The target is the large ribosomal subunit protein uL23 from Pseudomonadota, or a domain of it.

Target sequence: MKQERLLQILLEPVVTEKSTYVAEAGNQAVFKVCRDATKSEIKAAVESLFSVRVLDVNVVNLKGKMKRHGRFYGRRNGSRKAYVRLSEDSRIELSVNP

Starting antibody Fv: VH: QVQLQQSDAELVKPGASVKISCKASGYTFAEYQLHWAKQKPEQGLEWIGYIFSYFGALKYNEKFKGKATLTADKSSSTAYMQLNSLTSEDSAVYFCKREPISHWGQGTTLTVSS VL: DIQMTQSPASLSVSVGETVTITCRASENIDGLLAWYQQKQGKSPQLLVYAASNLADGVPSRFSGSGSGTQYSLKINSLQSEDFGSYYCQHHYRTSWTFGGGTRLEIK

In silico complex, binder last:
């Protein structure tokens, strides 16, 4: 899979209090991923881009919030997060400001 | 064309620290891994680690944790490797390289001498 | 970490001969192996990536092969510019370990 395609799957790291906790407690990394990414695509992208071994991928789809603008309603686009568990010998450090 | 220009050779005393730079051009710096390797005279190559600025990701060879610190400045397309608590074992040529499809810098010679 | 055993450590051959250099990985690396050439006093240059793909500008007399744990670099009809050192490196999952290198010298 080409580099450009891999970067279309993994959009950005998610660095929050929760994602920092799972990184320390369970050797996990959290990414925002494209809406149609499958678990297997996410696994392949993480393994290729970071040279790591992925044991498990869990995905969460987050609905966009209903947004009112005057009398109109619209739903913003949702997001998709992947919780990626890494093997013991595969460790990456993620940071908001590297 | 991809180019990686490393900083000049360094001669330093034991116990000091040094920061080697690797300035990239000819590609989008943040979108590729930037690796570092060590080569002692008449010896092989050792992988030190990488920085992947797009994701703010770092990975180190366990042998070099505590010895090497990898950073980058995306605005200047420059990667840095700091080596701490230098000893004669750290005297080597250090290379940066971009991955995937490797392109190597010219190397930076570090000499640690009392 | 995955150990890379490269052989031979050195080789003395004549121009026009054919040479094979091998790397053995301590475990399966799924063909994720690169070969580099390093001339005296220069940085390494990529020859082969992903076991068998020639990098741009590399002469067709070079070829890479292998899978699983066994990999080879073959040089047909050696030219004078081919002398130097050769290294393999795996690009698989954990630390990216190099082989010990092969010094190719003129006989």
């Amino acid at each position: 899979m080409k580099q450009e395609r891999l970067l279309q799957i993994l959009l950005e790291p998610v660095v929050t209090e929760k994602s920092t906790y799972v990184a320390e407690a369970g050797n996990q990394a959290v990414f925002k991923v494209c809406r149609d990414a499958t678990k297997s695509e996410i696994k392949a992208a993480v393994e290729s881009l970071f040279s790591v071994r992925v044991l498990d991928v869990n995905v969460v789809n987050l609905k966009g919030k209903m947004k009112r603008h005057g009398r109109f309603y619209g739903r913003r686009n949702g997001s998709r997060k992947a919780y990626v568990r890494l093997s013991e010998d595969s460790r990456i450090e993620l940071s908001v400001n590297p | 064309q991809v180019q990686l220009q490393q900083s000049d050779a360094e001669l330093v005393k034991p116990g000091a620290s040094v920061k080697i730079s690797c300035k990239a051009s000819g590609y989008t710096f943040a979108e590729y891994q930037l690796h570092w390797a060590k080569q002692k005279p008449e010896q092989g190559l050792e992988w030190i680690g990488y920085i992947f600025s797009y994701f703010g990701a770092l990975k180190y060879n366990e042998k070099f944790k505590g010895k090497a610190t990898l950073t980058a400045d995306k605005s200047s397309s420059t990667a840095y490797m700091q080596l701490n608590s230098l000893t004669s074992e750290d005297s080597a040529v250090y290379f940066c390289k971009r991955e995937p499809i490797s392109h190597w810098g010219q190397g930076t010679t570090l000499t640690v001498s009392s | 970490d995955i150990q890379m055993t490269q052989s031979p450590a050195s080789l003395s051959v004549s121009v026009g001969e054919t040479v094979t250099i091998t790397c053995r990985a301590s475990e399966n690396i799924d063909g994720l192996l690169a070969w580099y050439q390093q001339k005296q006093g220069k940085s390494p240059q990529l020859l082969v990536y992903a076991a068998s793909n020639l990098a741009d500008g590399v002469p067709s007399r070079f070829s890479g092969s292998g899978s699983g744990t066994q990999y080879s670099l073959k040089i047909n009809s050696l030219q004078s510019e081919d002398f130097g050192s050769y290294y393999c490196q795996h690009h698989y999952r954990t630390s990216w370990t190099f082989g010990g290198g092969t010094r190719l010298e003129i006989k």

The site combines helical residues (Q3, L7, S48 to F50), strand residues (L11 to P13, E93 to S95) and loops (S51 to R53, D89 to R91). Antibody residues carry H: or L: for the heavy or light chain and are numbered sequentially along each; unprefixed residues belong to the target. All structures and binding effects here are computed, and experiments might show otherwise. Each design is compared with the parent, the best design so far.

The first design changes T to L at position L:94, in CDR-L3, where the threonine rests against D89. It is predicted to bind far more weakly. The model cannot place the antibody reliably, perhaps because a longer, purely nonpolar side chain suits this polar loop poorly.

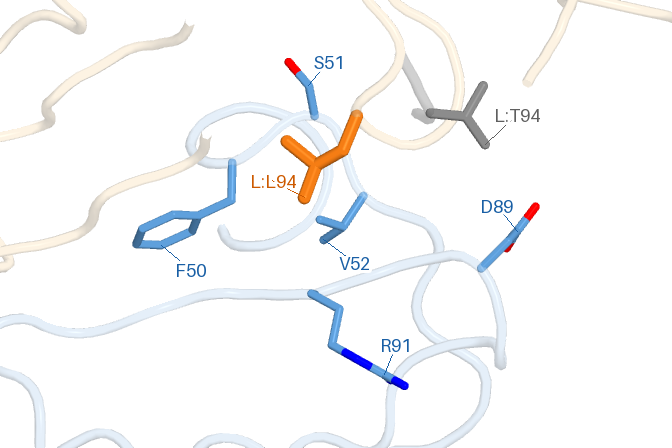
T to L at L:94 near S51, V52 and D89, with the old side chain gray, the new one orange and target residues blue. Each close-up shows one of several predicted models, with close polar atoms joined by dashes; the discussion ignores those that don't recur across predictions.

The second design pairs Q to I at H:33 with T to H at L:94. The glutamine, in CDR-H1, hydrogen-bonds to the L49 backbone, and the threonine touches D89. Together the edits are expected to hurt greatly, leaving no dependable pose. Isoleucine cannot make that side-chain bond and histidine may crowd the loop, but their effects cannot be separated.

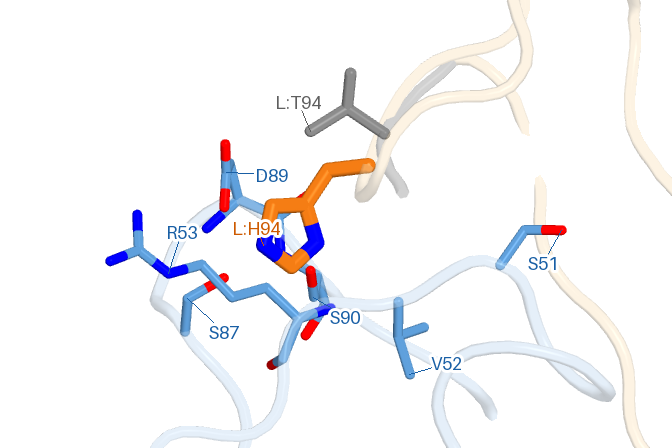
T to H at L:94, laid onto the parent's pose, near S51, R53 and D89.

In CDR-H2, the third design makes Y to S at H:50 and F to L at H:52. The tyrosine lies against F50 and hydrogen-bonds to its backbone, while the phenylalanine touches L49 and F50. Predicted binding is about unchanged, and the parent stays. The serine makes no lasting contact, but the leucine still meets L49. New contacts, H:Y32 with Q3 and H:Q33 with the S48 backbone, may offset the losses.

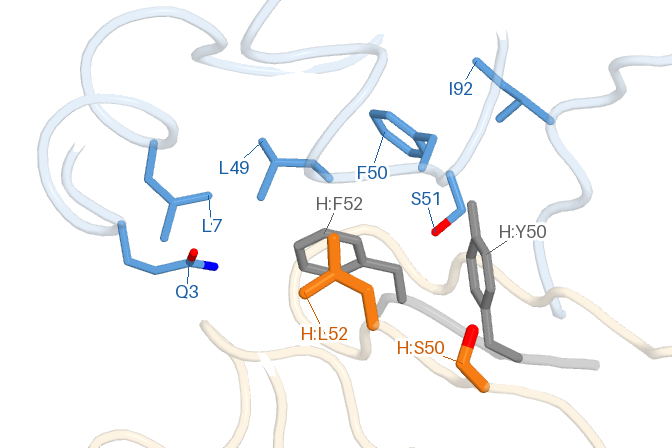
Y to S at H:50 and F to L at H:52, near L49 and F50.

The fourth design tries T to P at L:94, again replacing the threonine beside D89. This edit is predicted to stabilize the complex and is carried forward. Proline sits against S51, H:Q33 gains a hydrogen bond to S51, the L:Y92 backbone bonds to R53, and H:Y32 reaches Q3. Losses include the salt bridge from L:R93 to E47. A compact, rigid residue may seat the loop better than leucine could.

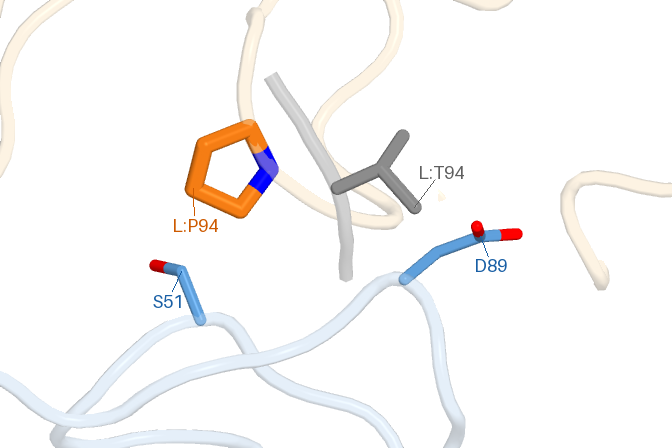
T to P at L:94, with S51 and D89.

The fifth design combines P to S at H:100, in CDR-H3, with Y to K at L:92. The proline touches Q3, and the tyrosine lies along R53 while bonding to it through the backbone. By the model, this design is far less likely to bind, and its pose is uncertain. Lysine may repel R53, or serine may loosen the heavy-chain loop.

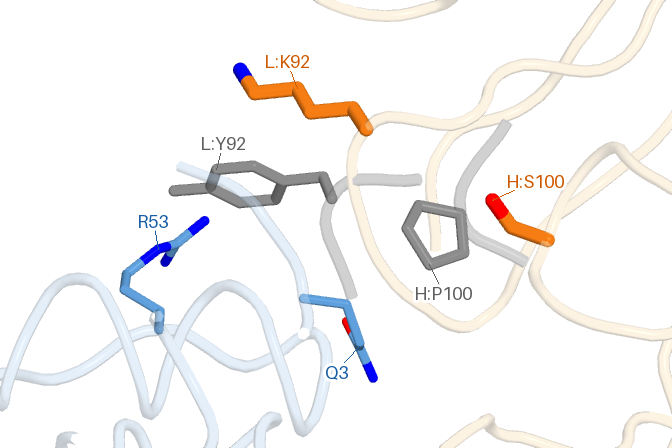
Y to K at L:92 and P to S at H:100, with R53 and Q3.

The sixth design changes L to I at H:58, whose backbone hydrogen-bonds to that of E93. A much weaker binder is expected, with no trustworthy pose. The contacts do not explain this, since isoleucine has the same backbone groups; branching nearer the main chain may disturb the pairing with the target strand.

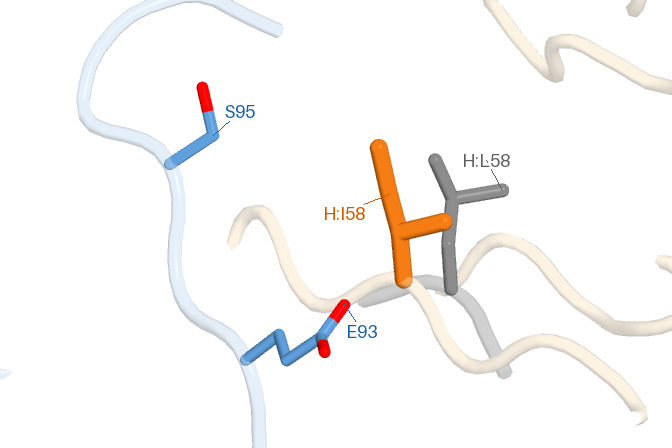
L to I at H:58, beside E93 and S95.

The seventh design makes G to N at L:31, in CDR-L1, and S to P at L:95, in CDR-L3. Neither old residue touches the target consistently. The pair is expected to help, and this design becomes the parent. The new residues also lack steady contact, but H:K59 gains hydrogen bonds to the D89 and R91 backbones, and H:F55 meets L49. The benefit is probably indirect, through loop shape, and cannot be assigned to either edit.

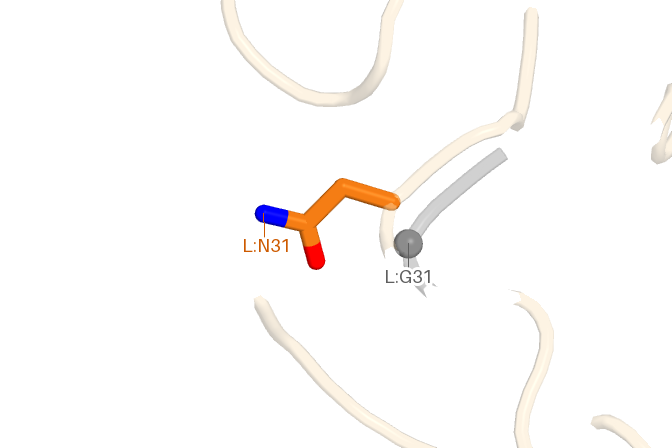
G to N at L:31, with no target residue near enough to draw.

The eighth design changes E to M at H:31, which touches L7 and bonds to Q3 through its backbone. The edit is predicted to destabilize the complex severely, and no convincing pose emerges. Methionine could in principle keep both contacts, so the cause is unclear.

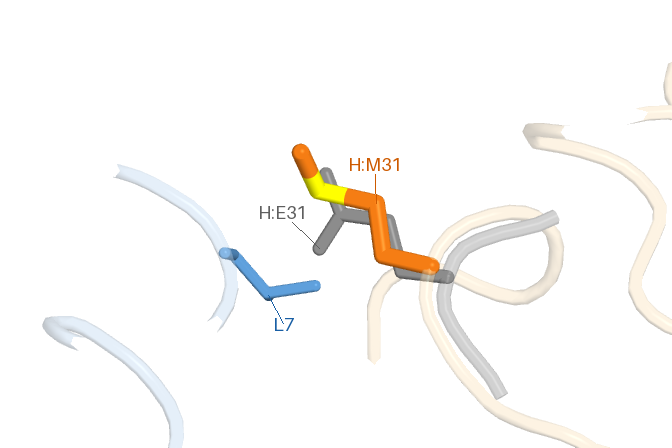
E to M at H:31, beside L7.

The ninth design joins F to D at H:52 with R to Q at L:93. The phenylalanine covers L49 and F50; the arginine lies against R53 and forms a salt bridge with D89. Much weaker binding is predicted, without a settled pose. Placing a carboxylate on a hydrophobic patch and removing an ion pair are both plausible causes.

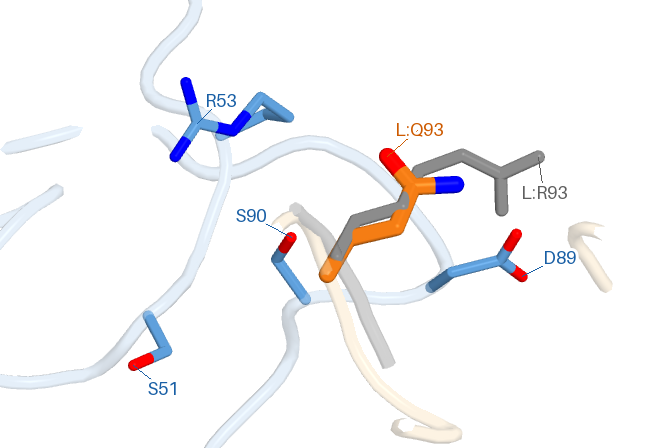
R to Q at L:93, laid onto the parent's pose, near R53 and D89.

The tenth design makes P to T at L:94, where the proline now touches V52, D89 and S90. It is predicted to bind more tightly and takes over as parent. The restored threonine forms a backbone-to-backbone hydrogen bond with S51, and H:K59 gains a salt bridge to E93. Unlike proline, threonine has a backbone NH to donate. The preference has reversed since the fourth design, possibly because the neighboring L:P95 now supplies the rigidity.

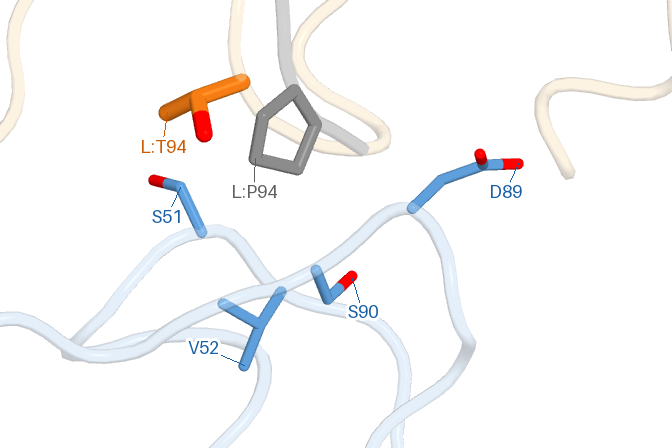
P to T at L:94, with S51, V52, D89 and S90.

The eleventh design has Y to S at H:32, which touches Q3, and R to D at L:93, which contacts R53 and pairs with D89. The model finds binding much less likely and cannot fix a pose. Aspartate would face the like charge of D89, though losing the tyrosine ring may also matter.

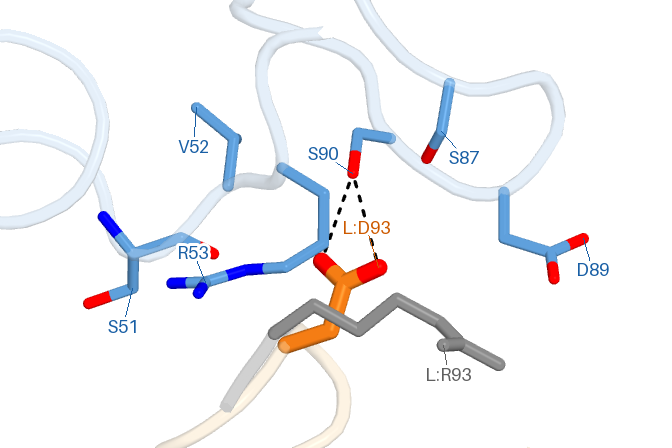
R to D at L:93, near R53 and D89.

The twelfth design couples P to N at H:100, replacing the proline against Q3, with R to N at L:93, replacing the partner of D89. It is expected to be a far weaker binder. H:N100 has no lasting contact, and L:N93 makes a hydrogen bond to D89 in place of the salt bridge. The backbone bonds from L:Y92 to R53 and L:T94 to S51 disappear, suggesting that CDR-L3 loosens its hold.

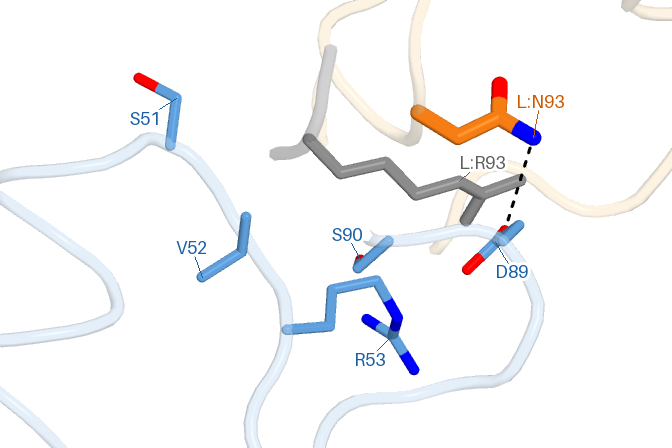
R to N at L:93, near S51, R53 and D89.

The thirteenth design makes Y to L at H:32 and L to F at L:32. The tyrosine rests on Q3, while the light-chain leucine only grazes R53. These edits are expected to hurt considerably. The pose shifts: H:L32 meets L7, L:F32 merely brushes E47, S48 and R53, and H:E31 loses Q3 and L7. New contacts from H:Y54 to L11 apparently do not compensate.

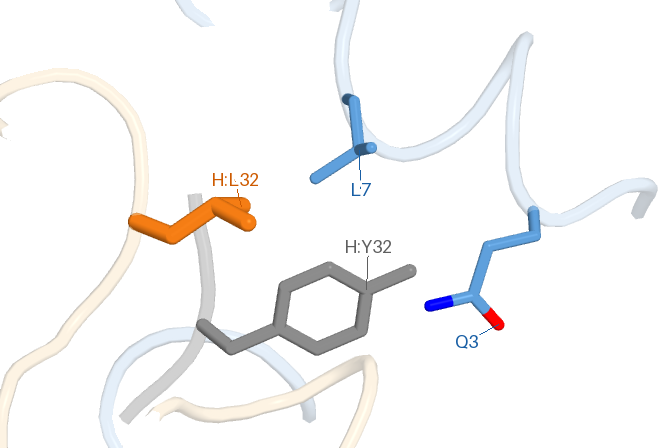
Y to L at H:32, with Q3 and L7.

The fourteenth design introduces F to K at H:52, which touches L49, and Y to R at L:92, which lies along R53 and bonds to it. The complex is predicted to be greatly destabilized, with no reliable arrangement. Either charge could be responsible, since lysine would face a hydrophobic residue and arginine another arginine.

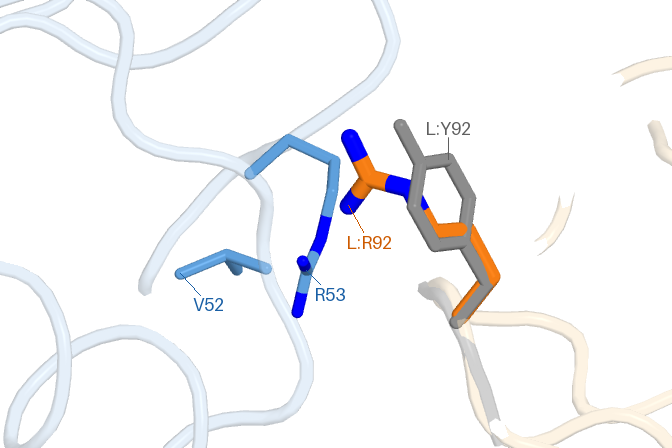
Y to R at L:92, laid onto the parent's pose, near V52 and R53.

The fifteenth design makes R to N at L:93 alone, replacing the arginine that touches R53 and pairs with D89. It is predicted to bind more weakly. Asparagine only skims the target loops, and L:T94 loses its bond to S51, so arginine's reach and charge both seem useful. The drop is smaller than in the twelfth design, implying that the H:100 edit added harm there.

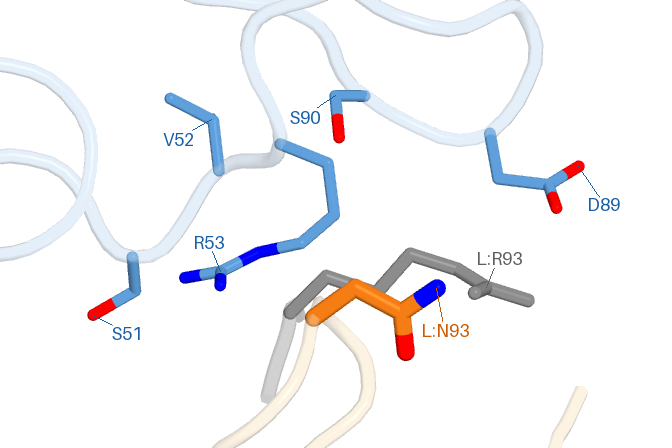
R to N at L:93, with S51, R53, D89 and S90.

The sixteenth design changes Y to T at H:32, beside Q3, and Q to R at H:33, which hydrogen-bonds to S51 and the L49 backbone. By the model, binding becomes far less likely, and the pose is unresolved. Arginine may be too long for the glutamine's place, or threonine too short to reach Q3.

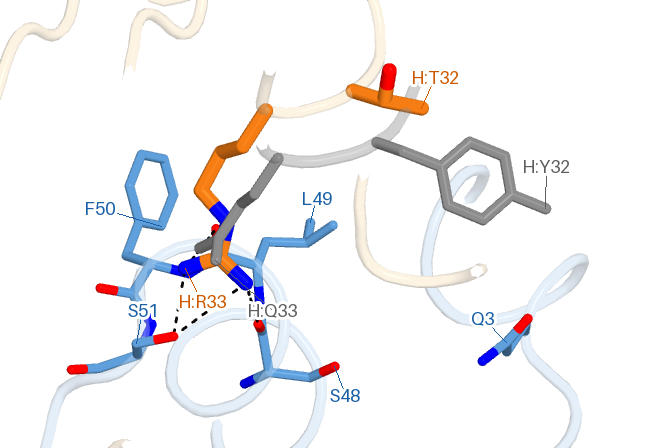
Y to T at H:32 and Q to R at H:33, near Q3, L49 and S51.

The best design overall is the tenth, predicted to bind far more tightly than the start, with a confidently modelled interface. Its only net edits are G to N at L:31 and S to P at L:95.

Final sequence: VH: QVQLQQSDAELVKPGASVKISCKASGYTFAEYQLHWAKQKPEQGLEWIGYIFSYFGALKYNEKFKGKATLTADKSSSTAYMQLNSLTSEDSAVYFCKREPISHWGQGTTLTVSS VL: DIQMTQSPASLSVSVGETVTITCRASENIDNLLAWYQQKQGKSPQLLVYAASNLADGVPSRFSGSGSGTQYSLKINSLQSEDFGSYYCQHHYRTPWTFGGGTRLEIK

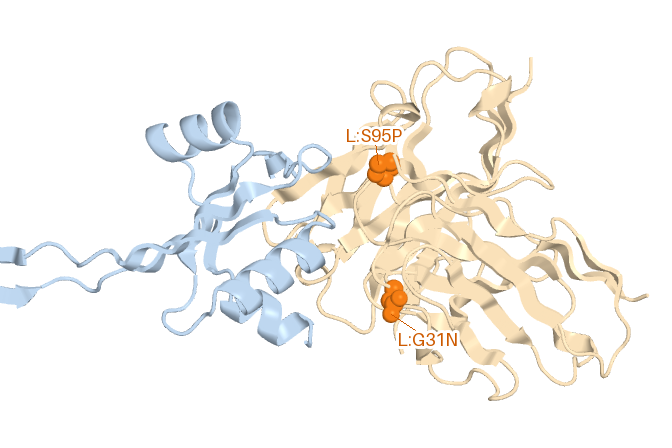
The final complex, with the target pale blue, the antibody pale orange and side chains differing from the start as orange spheres.

For this target, the predictions favor a CDR-H2 that pairs its backbone with the target strand, H:G56 with S95 and H:L58 with E93, while H:K59 offers E93 a positive charge. Hydrophobic H:F52, H:Y54 and H:F55 cover L49, L7 and F50, although smaller residues at H:50 and H:52 are tolerated together. Near the helices, the model prefers glutamate at H:31 and proline at H:100. H:Y32 against Q3 and the hydrogen-bonding H:Q33 seem worth keeping, though neither was edited alone.

In CDR-L3, the predictions favor tyrosine at L:92 along R53, arginine at L:93 for D89, and threonine at L:94 for S51, in a background of L:N31 and L:P95. They disfavor isoleucine at H:58, leucine at L:94 and loss of the positive charge at L:93. On the less certain evidence of paired edits, they also weigh against charges at H:52 and a positive residue at L:92.